The starting design is a minibinder of 87 residues, modelled against a 2'-5' RNA ligase family protein from Chloroflexota.

Target sequence: MVIKQMYGVVALLDEQHHHKVEALWAEFYEKFGVHGVSGASVPHFSFHVAERYNMEKLEATLKRAAREMSPFTVRTNGLGIFTGKAPVLYIPVTRKPELTLFHQRLWEPLSATATSPSPYYHPDQWRPHITLTHQDVDHELLPQVIRLLSERAFVWDMQIDTLALLSSEDEPEDNVMMKVKMGIQPG

Starting design: MAKKYEIKYSEEELELYGSPYASLTNEETGRIIYIFRQGDDIELIIFSNSYEDYPDDPNDYLDIDDDEVIELGEILDEVYDELPRKE

Here is the predicted structure of the unmutated complex.
Amino acid sequence: MVIKQMYGVVALLDEQHHHKVEALWAEFYEKFGVHGVSGASVPHFSFHVAERYNMEKLEATLKRAAREMSPFTVRTNGLGIFTGKAPVLYIPVTRKPELTLFHQRLWEPLSATATSPSPYYHPDQWRPHITLTHQDVDHELLPQVIRLLSERAFVWDMQIDTLALLSSEDEPEDNVMMKVKMGIQPG
Amino acid sequence: MAKKYEIKYSEEELELYGSPYASLTNEETGRIIYIFRQGDDIELIIFSNSYEDYPDDPNDYLDIDDDEVIELGEILDEVYDELPRKE
Repeated sequence: MVIKQMYGVVALLDEQHHHKVEALWAEFYEKFGVHGVSGASVPHFSFHVAERYNMEKLEATLKRAAREMSPFTVRTNGLGIFTGKAPVLYIPVTRKPELTLFHQRLWEPLSATATSPSPYYHPDQWRPHITLTHQDVDHELLPQVIRLLSERAFVWDMQIDTLALLSSEDEPEDNVMMKVKMGIQPG
Repeated sequence: MAKKYEIKYSEEELELYGSPYASLTNEETGRIIYIFRQGDDIELIIFSNSYEDYPDDPNDYLDIDDDEVIELGEILDEVYDELPRKE
């Protein structure tokens, strides 16, 4: 099976939490030889993923969303594990009502610019998360990584003010393709 | 080895997290773990203690011990064997 390059419309983390995730990636490499996510990725969580976007329409959509929507706070809690044949560790993002409404408002406009949007990001089944490791952690290593993470706090309050378009890992150096800052502040 | 987690199978919708396939509750600590289906695989979320209170302390540690990790591995094997398999 051939997996095509994918694109994701994401929230970037605030500076504090961006650095916390990068520090975790560095520690995974130092202690376990695990690369975390493929090296050039930026810490994020995703609203929408598709095989392709009409770039002109997508840019217009993101700029409009940034003008019409205000920055907001999201919360994380705990540690998530996708167990499959190659486990993936992540920080789950709590779907508080403001985040859920924000995501619902984006879904149809983004999908209108997309080819083959992934149904896993549909509001009915969306579980937002910040990936800590890709498929570098096998089942033997998993308990050691969990114990390392056990001594960390994963209840975070993060300010979200930046939306971005990321490309898949196949374009590591320039995987941030668009970036818009939410700057319309009520009151 | 003493079991710390009671398993409850349910697809009850949780507004904040979706519809887990099962929940694990540690009666001693109050910790909740949700297990979700992802096709032929499973995924779990381990919350900090006192998840139900939606803690206001952003520095709450995960604080999972070695016995819990071992027990979770055993539970995941059991749950994985019970899932319907697809191609």

The binder's fourth strand lies along the target, with Ile42, Leu44 and Ile46 making backbone hydrogen bonds to the target's Thr83, Ile81 and Leu79. One binder loop, at Glu15 to Tyr17, meets the target's Thr94 and Arg95. Another, from Asp60 to Ile64, follows the target between Ser150 and Val155. Every structure here is computed, and every effect on binding comes from a calculated assessment of the interface rather than an experiment.

What happens when the starting design, the current lead, receives Q38Y+E43I+L44F? The candidate is predicted to bind far more weakly, with no reliable pose. Binder Gln38 and Leu44 originally pack against target Phe82 and Ile81, while Glu43 hydrogen-bonds to target Tyr90 and forms a salt bridge with Arg127. Isoleucine can make neither polar link, a plausible cost, although the three mutations cannot be judged separately.

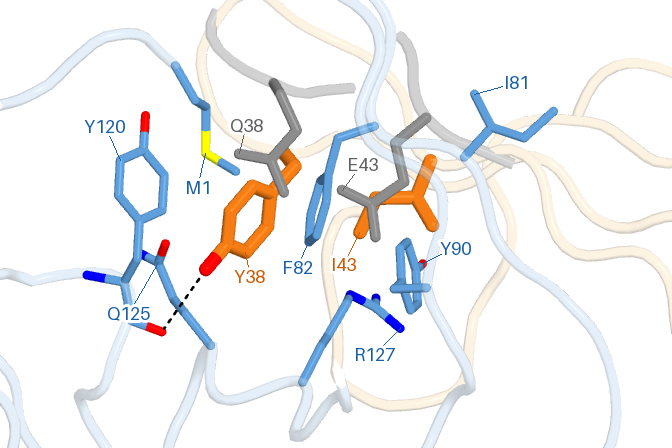
E43I and Q38Y near target Phe82, Tyr90 and Arg127, with old side chains gray, new ones orange and target residues blue. The close-ups each come from a single predicted structure, whose polar contacts are dashed; the discussion ignores those that don't recur across predictions.

How does Q38Y+Y61N+I64L compare? The modelled interaction is essentially unchanged, and the starting design stays. Binder Tyr38 keeps the contact with target Phe82 and also reaches Tyr120 and Arg127. The smaller Asn61 only grazes target Arg152 and Ala153, where tyrosine packed, and Leu64 holds target Ser150 as isoleucine did. Gains and losses may cancel, but Tyr38 is evidently compatible with this pose.

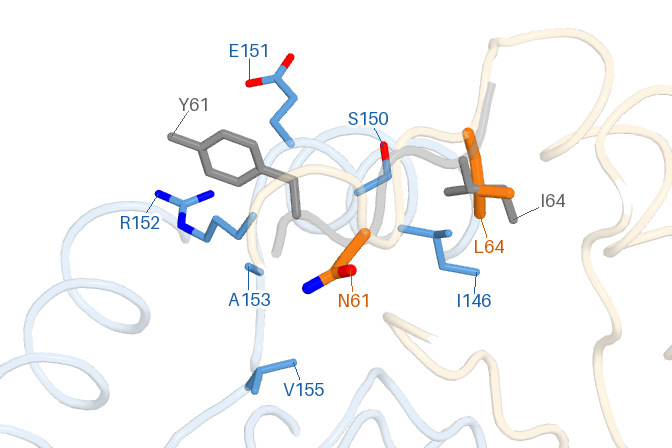
Y61N and I64L beside target Ser150, Arg152 and Ala153.

Can lysine replace a loop phenylalanine, as in F47K? This candidate is expected to be a weaker binder. The ring of binder Phe47 rests on target Asn77, which the flexible, charged lysine hardly reaches. Binder Tyr17 also leaves target Thr94 and hydrogen-bonds to Asn77 instead, suggesting that the ring helps organize neighboring contacts.

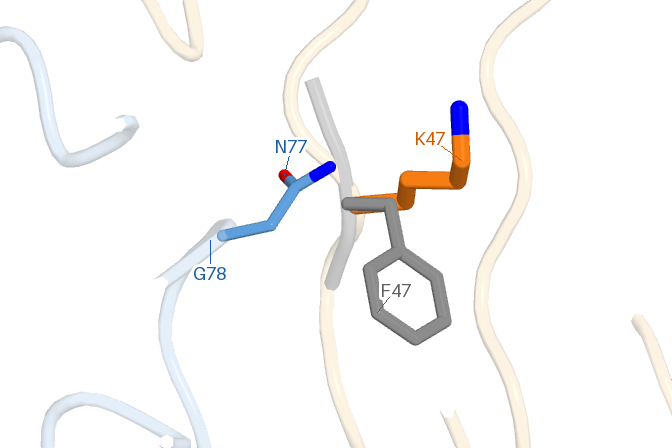
F47K next to target Asn77 and Gly78.

What does L62A do in the loop beside the target's Ser150? The modelled interaction gets much weaker, and the binder's placement becomes uncertain. Binder Leu62 packs against target Leu79 and Ser150 and shares a backbone hydrogen bond with Arg152. Alanine retains the backbone groups, so the likely loss is the hydrophobic bulk that seats the loop.

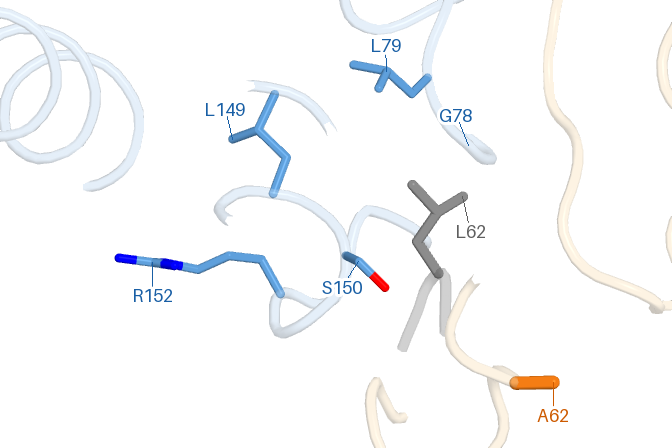
L62A, laid onto the earlier design's pose, near target Leu79, Ser150 and Arg152.

And if E13Y+E15G+I45F alters a loop and the fourth strand together? Predicted binding is far weaker, with no dependable pose. In the current lead, binder Glu13 brushes target Arg95, Glu15 bonds to it through the backbone, and Ile45 packs on target Pro92. Glycine could loosen the loop, phenylalanine could crowd the strand, and the lost negative charges could matter beside an arginine. None is isolated here.

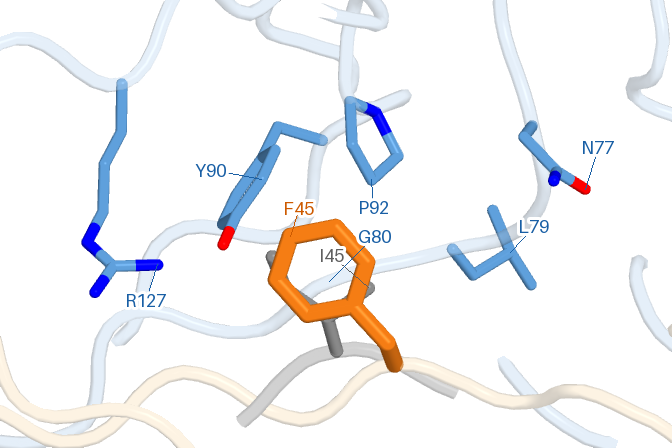
I45F among target Leu79, Tyr90 and Pro92.

How much changes when Y17F removes a single hydroxyl? A great deal: the candidate is predicted to bind much more weakly and has no settled position. Binder Tyr17 both packs on target Thr94 and hydrogen-bonds to it. Since phenylalanine preserves the ring, the hydroxyl's bond appears to be important.

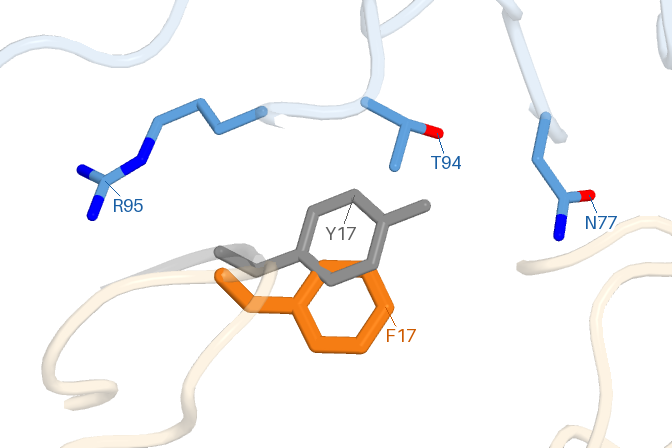
Y17F near target Asn77, Thr94 and Arg95.

Where does F47N+N59Y+D60S lead? It gives what is expected to be a far weaker binder, without a trustworthy pose. Binder Phe47 and Asp60 originally lie against target Asn77 and Val155, while Asn59 has no lasting contact. Losing the ring at position 47 fits the lysine result, but the other mutations may contribute.

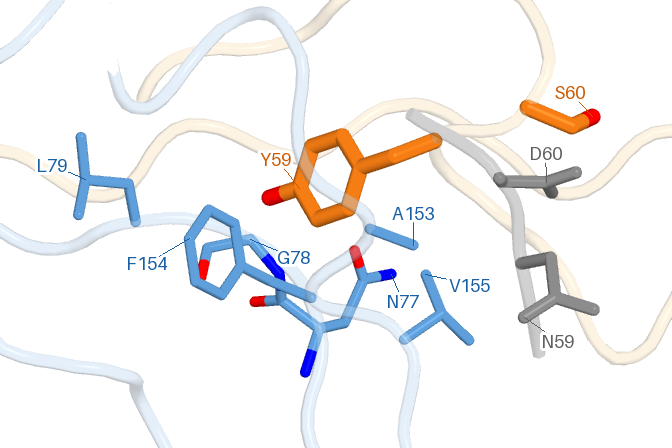
N59Y and D60S, laid onto the earlier design's pose, near target Asn77 and Val155.

What about exchanging charge for a hydrophobic side chain with E15L? Predicted binding stays about the same, and the mutation is not kept. Binder Leu15 makes the same backbone hydrogen bond to target Arg95 as glutamate, which probably explains the tolerance. Elsewhere, binder Val69 slips off target Pro143 with little apparent cost.

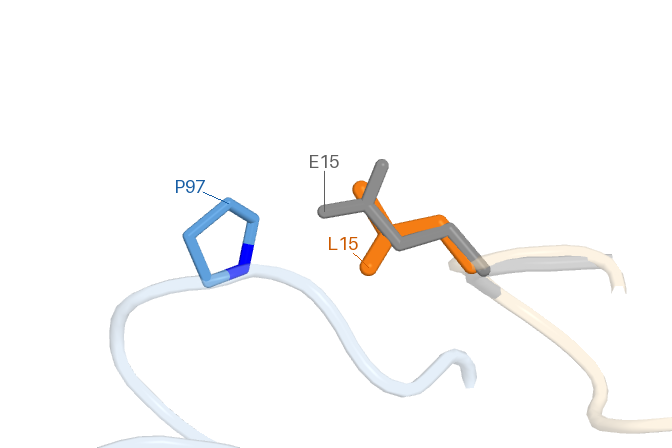
E15L with target Pro97.

How does the interface respond to E43W+S48L+Y51P? The modelled interaction weakens sharply, and no pose is convincing. Tryptophan lacks the charge that pairs binder Glu43 with target Arg127 and needs more room beside Phe82 and Tyr90. Binder Ser48, whose backbone bonds to target Asn77, and Tyr51, which grazes it, change too, so position 43 is only a suspect.

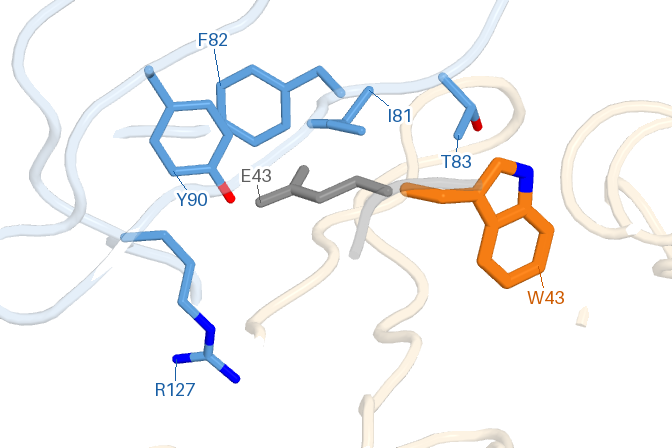
E43W amid target Phe82, Tyr90 and Arg127.

Could an aliphatic side chain serve in Y17L? This candidate is predicted to bind far more weakly, again with uncertain placement. Leucine is hydrophobic but, like phenylalanine, cannot supply the side-chain hydrogen bond that binder Tyr17 makes to target Thr94. Together the two results suggest that nonpolar packing alone is insufficient here.

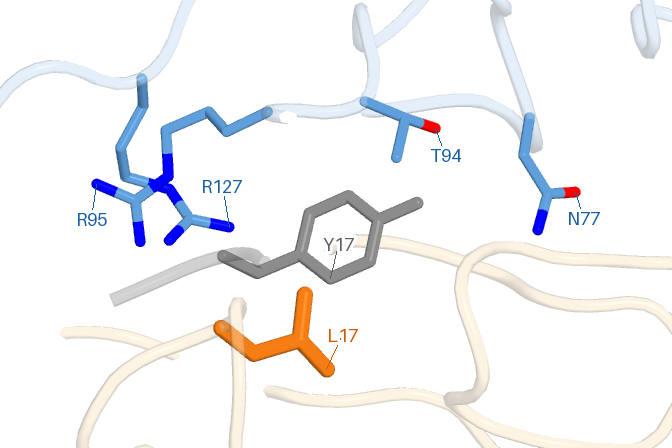
Y17L near target Thr94, Arg95 and Arg127.

What follows from L76H, in the binder's helix? The result is expected to be a much weaker binder, with no credible pose. Binder Leu76 makes only glancing contact with target Thr83, so the interface contacts do not explain this. A polar histidine might disturb the binder's own hydrophobic packing.

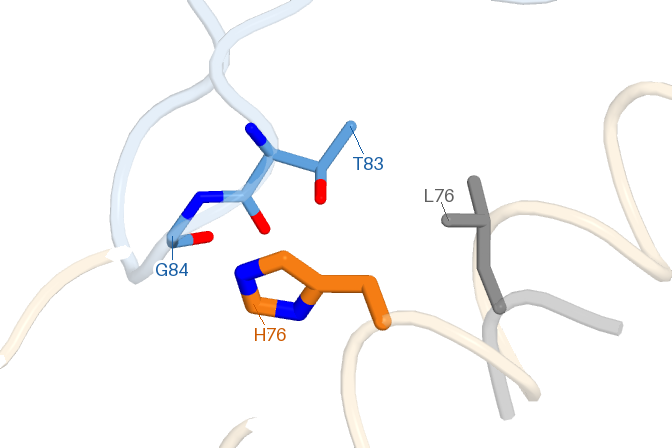
L76H close to target Thr83 and Gly84.

Does D53P matter, at a loop position with no stable target contact? It does: the candidate is predicted to bind more tightly and becomes the current lead. Binder Pro53 packs on target Val155, Pro55 gains contact with target Trp156 and Asp157, and Leu14 adds a backbone bond to target Arg95. Some packing by binder Ile42, Tyr61 and Ile64 is lost. Proline restricts the backbone, and may favor a loop shape that fits this surface.

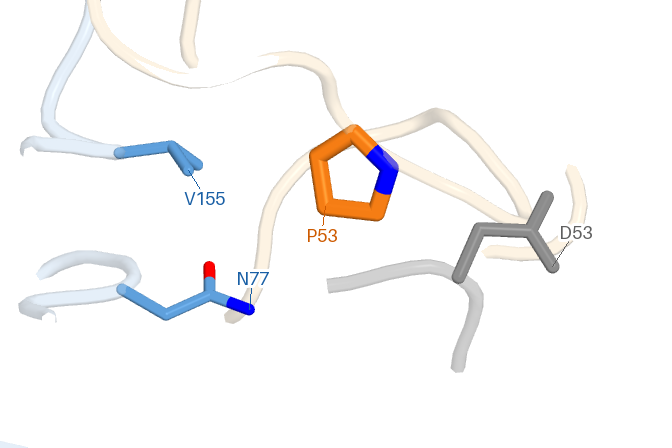
D53P near target Asn77 and Val155, with the old binder laid onto the new pose.

With Pro53 in place, what is the effect of E43D? The modelled interaction gets weaker, so glutamate stays. Binder Asp43 retains the salt bridge to target Arg127, the hydrogen bond to Tyr90 and contact with Phe82, but no longer packs on Tyr90. Other contacts shift, including the loss of binder Leu14's bond to target Arg95. Glutamate's extra methylene seems to provide a fit that charge alone cannot.

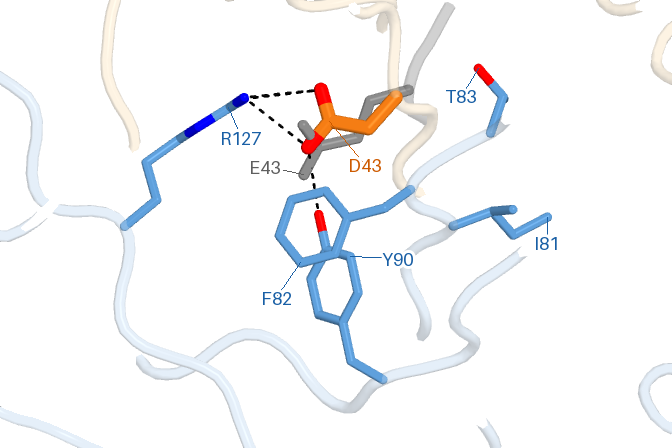
E43D beside target Phe82, Tyr90 and Arg127.

How does that aspartate fare within Q38Y+E43D+V69I? This combination is also predicted to bind more weakly than the current lead. Binder Ile69 packs on target Pro143 and Ile146, where valine had no steady contact, and Tyr38 lies on target Tyr120 instead of Phe82. Binder Asp43 keeps its salt bridge but loses both packing and hydrogen bonding with target Tyr90. The new packing apparently fails to offset the shorter acid.

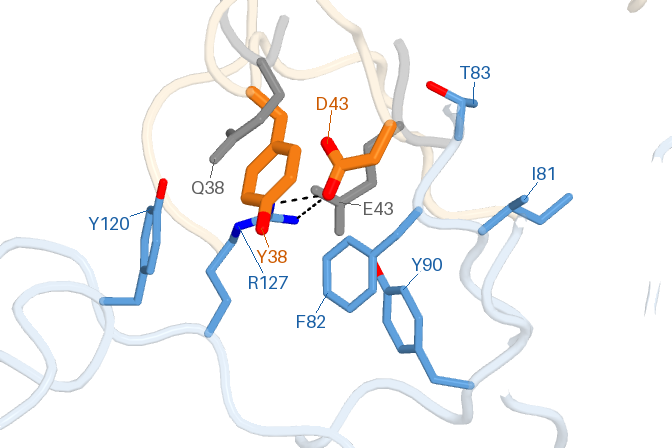
E43D and Q38Y near target Phe82, Tyr90, Tyr120 and Arg127.

What comes of I42L+D56G+D63Q? The candidate is expected to be a stronger binder, and all three mutations enter the current lead. Binder Leu42 preserves the backbone bonds to target Thr83, and Gln63 keeps the backbone pairing with target Ser150. Gly56 gives up aspartate's salt bridge to target Lys20 and hydrogen bonds to His17, Val155 and Asp157. The loop rearranges: binder Pro53 leaves target Val155 and bonds through its backbone to Asn77, while Tyr54 packs on target Arg75 and Lys96. Glycine's flexibility may permit this, though no single mutation can be credited.

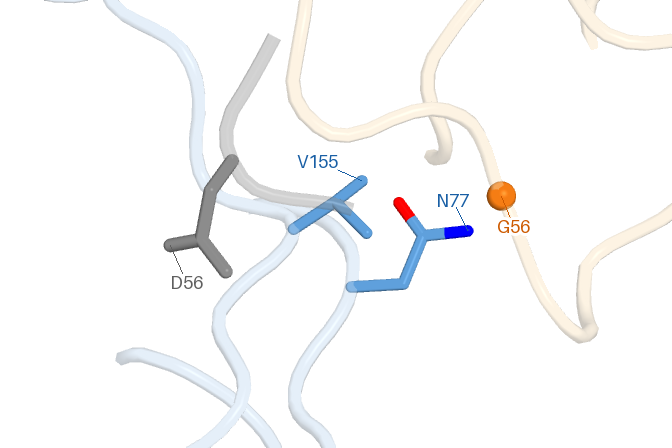
D56G near target Asn77 and Val155, with the old binder laid onto the new pose.

What does F36Y+Y51S+I64L make of that arrangement? The modelled interaction gets far weaker, and the binder adopts a different pose. Binder Tyr36 loses phenylalanine's packing on target Arg127, and position 51 has no steady contact before or after. Binder position 64, formerly skimming target Ile146 and Ser150, now pairs its backbone with Leu79. Leu64 was tolerated in an earlier combination, so the cause remains unresolved.

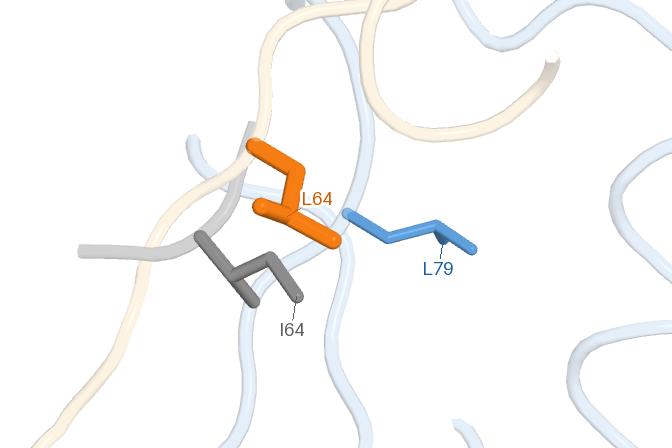
I64L with target Leu79, with the old binder laid onto the new pose.

The best design overall carries I42L+D53P+D56G+D63Q. It is predicted to bind far more tightly than the starting design, with a confidently modelled interface.

Final design: MAKKYEIKYSEEELELYGSPYASLTNEETGRIIYIFRQGDDLELIIFSNSYEPYPGDPNDYLQIDDDEVIELGEILDEVYDELPRKE

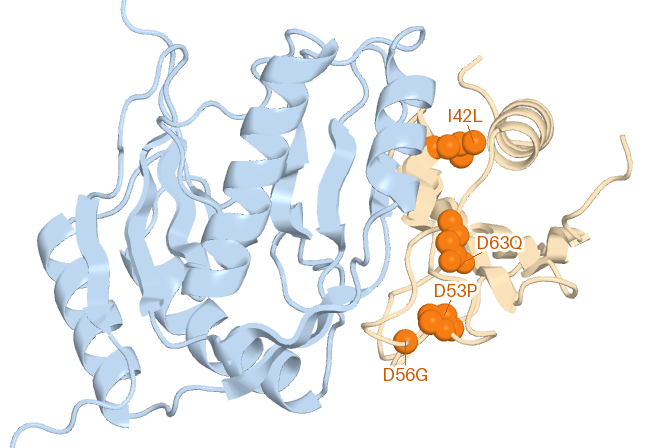
The whole final complex, with the target pale blue, the binder pale orange and side chains that differ from the start as orange spheres.

For this target, the predictions favor a binder strand whose backbone pairs with target Leu79, Ile81 and Thr83, with hydrophobic residues at binder positions 42, 44, 45 and 46. Binder position 43 prefers glutamate, which combines packing on target Phe82 and Tyr90 with a hydrogen bond to Tyr90 and a salt bridge to Arg127. Around that strand, the favored binder residues are Tyr17 with its hydroxyl for target Thr94, Phe47 against target Asn77, and Leu62 against target Leu79 and Ser150. Loop shape also appears to count: binder Pro53 helps alone, and Gly56 belongs to a favorable combination. Binder position 15, which bonds through its backbone, accepts either glutamate or leucine.

The predictions argue against shortening the binder's Glu43, removing the hydroxyl of Tyr17, trimming Leu62, or putting lysine at position 47 or histidine at position 76. They also caution against judging a design by added contacts, since a candidate can gain packing and still be expected to bind more weakly.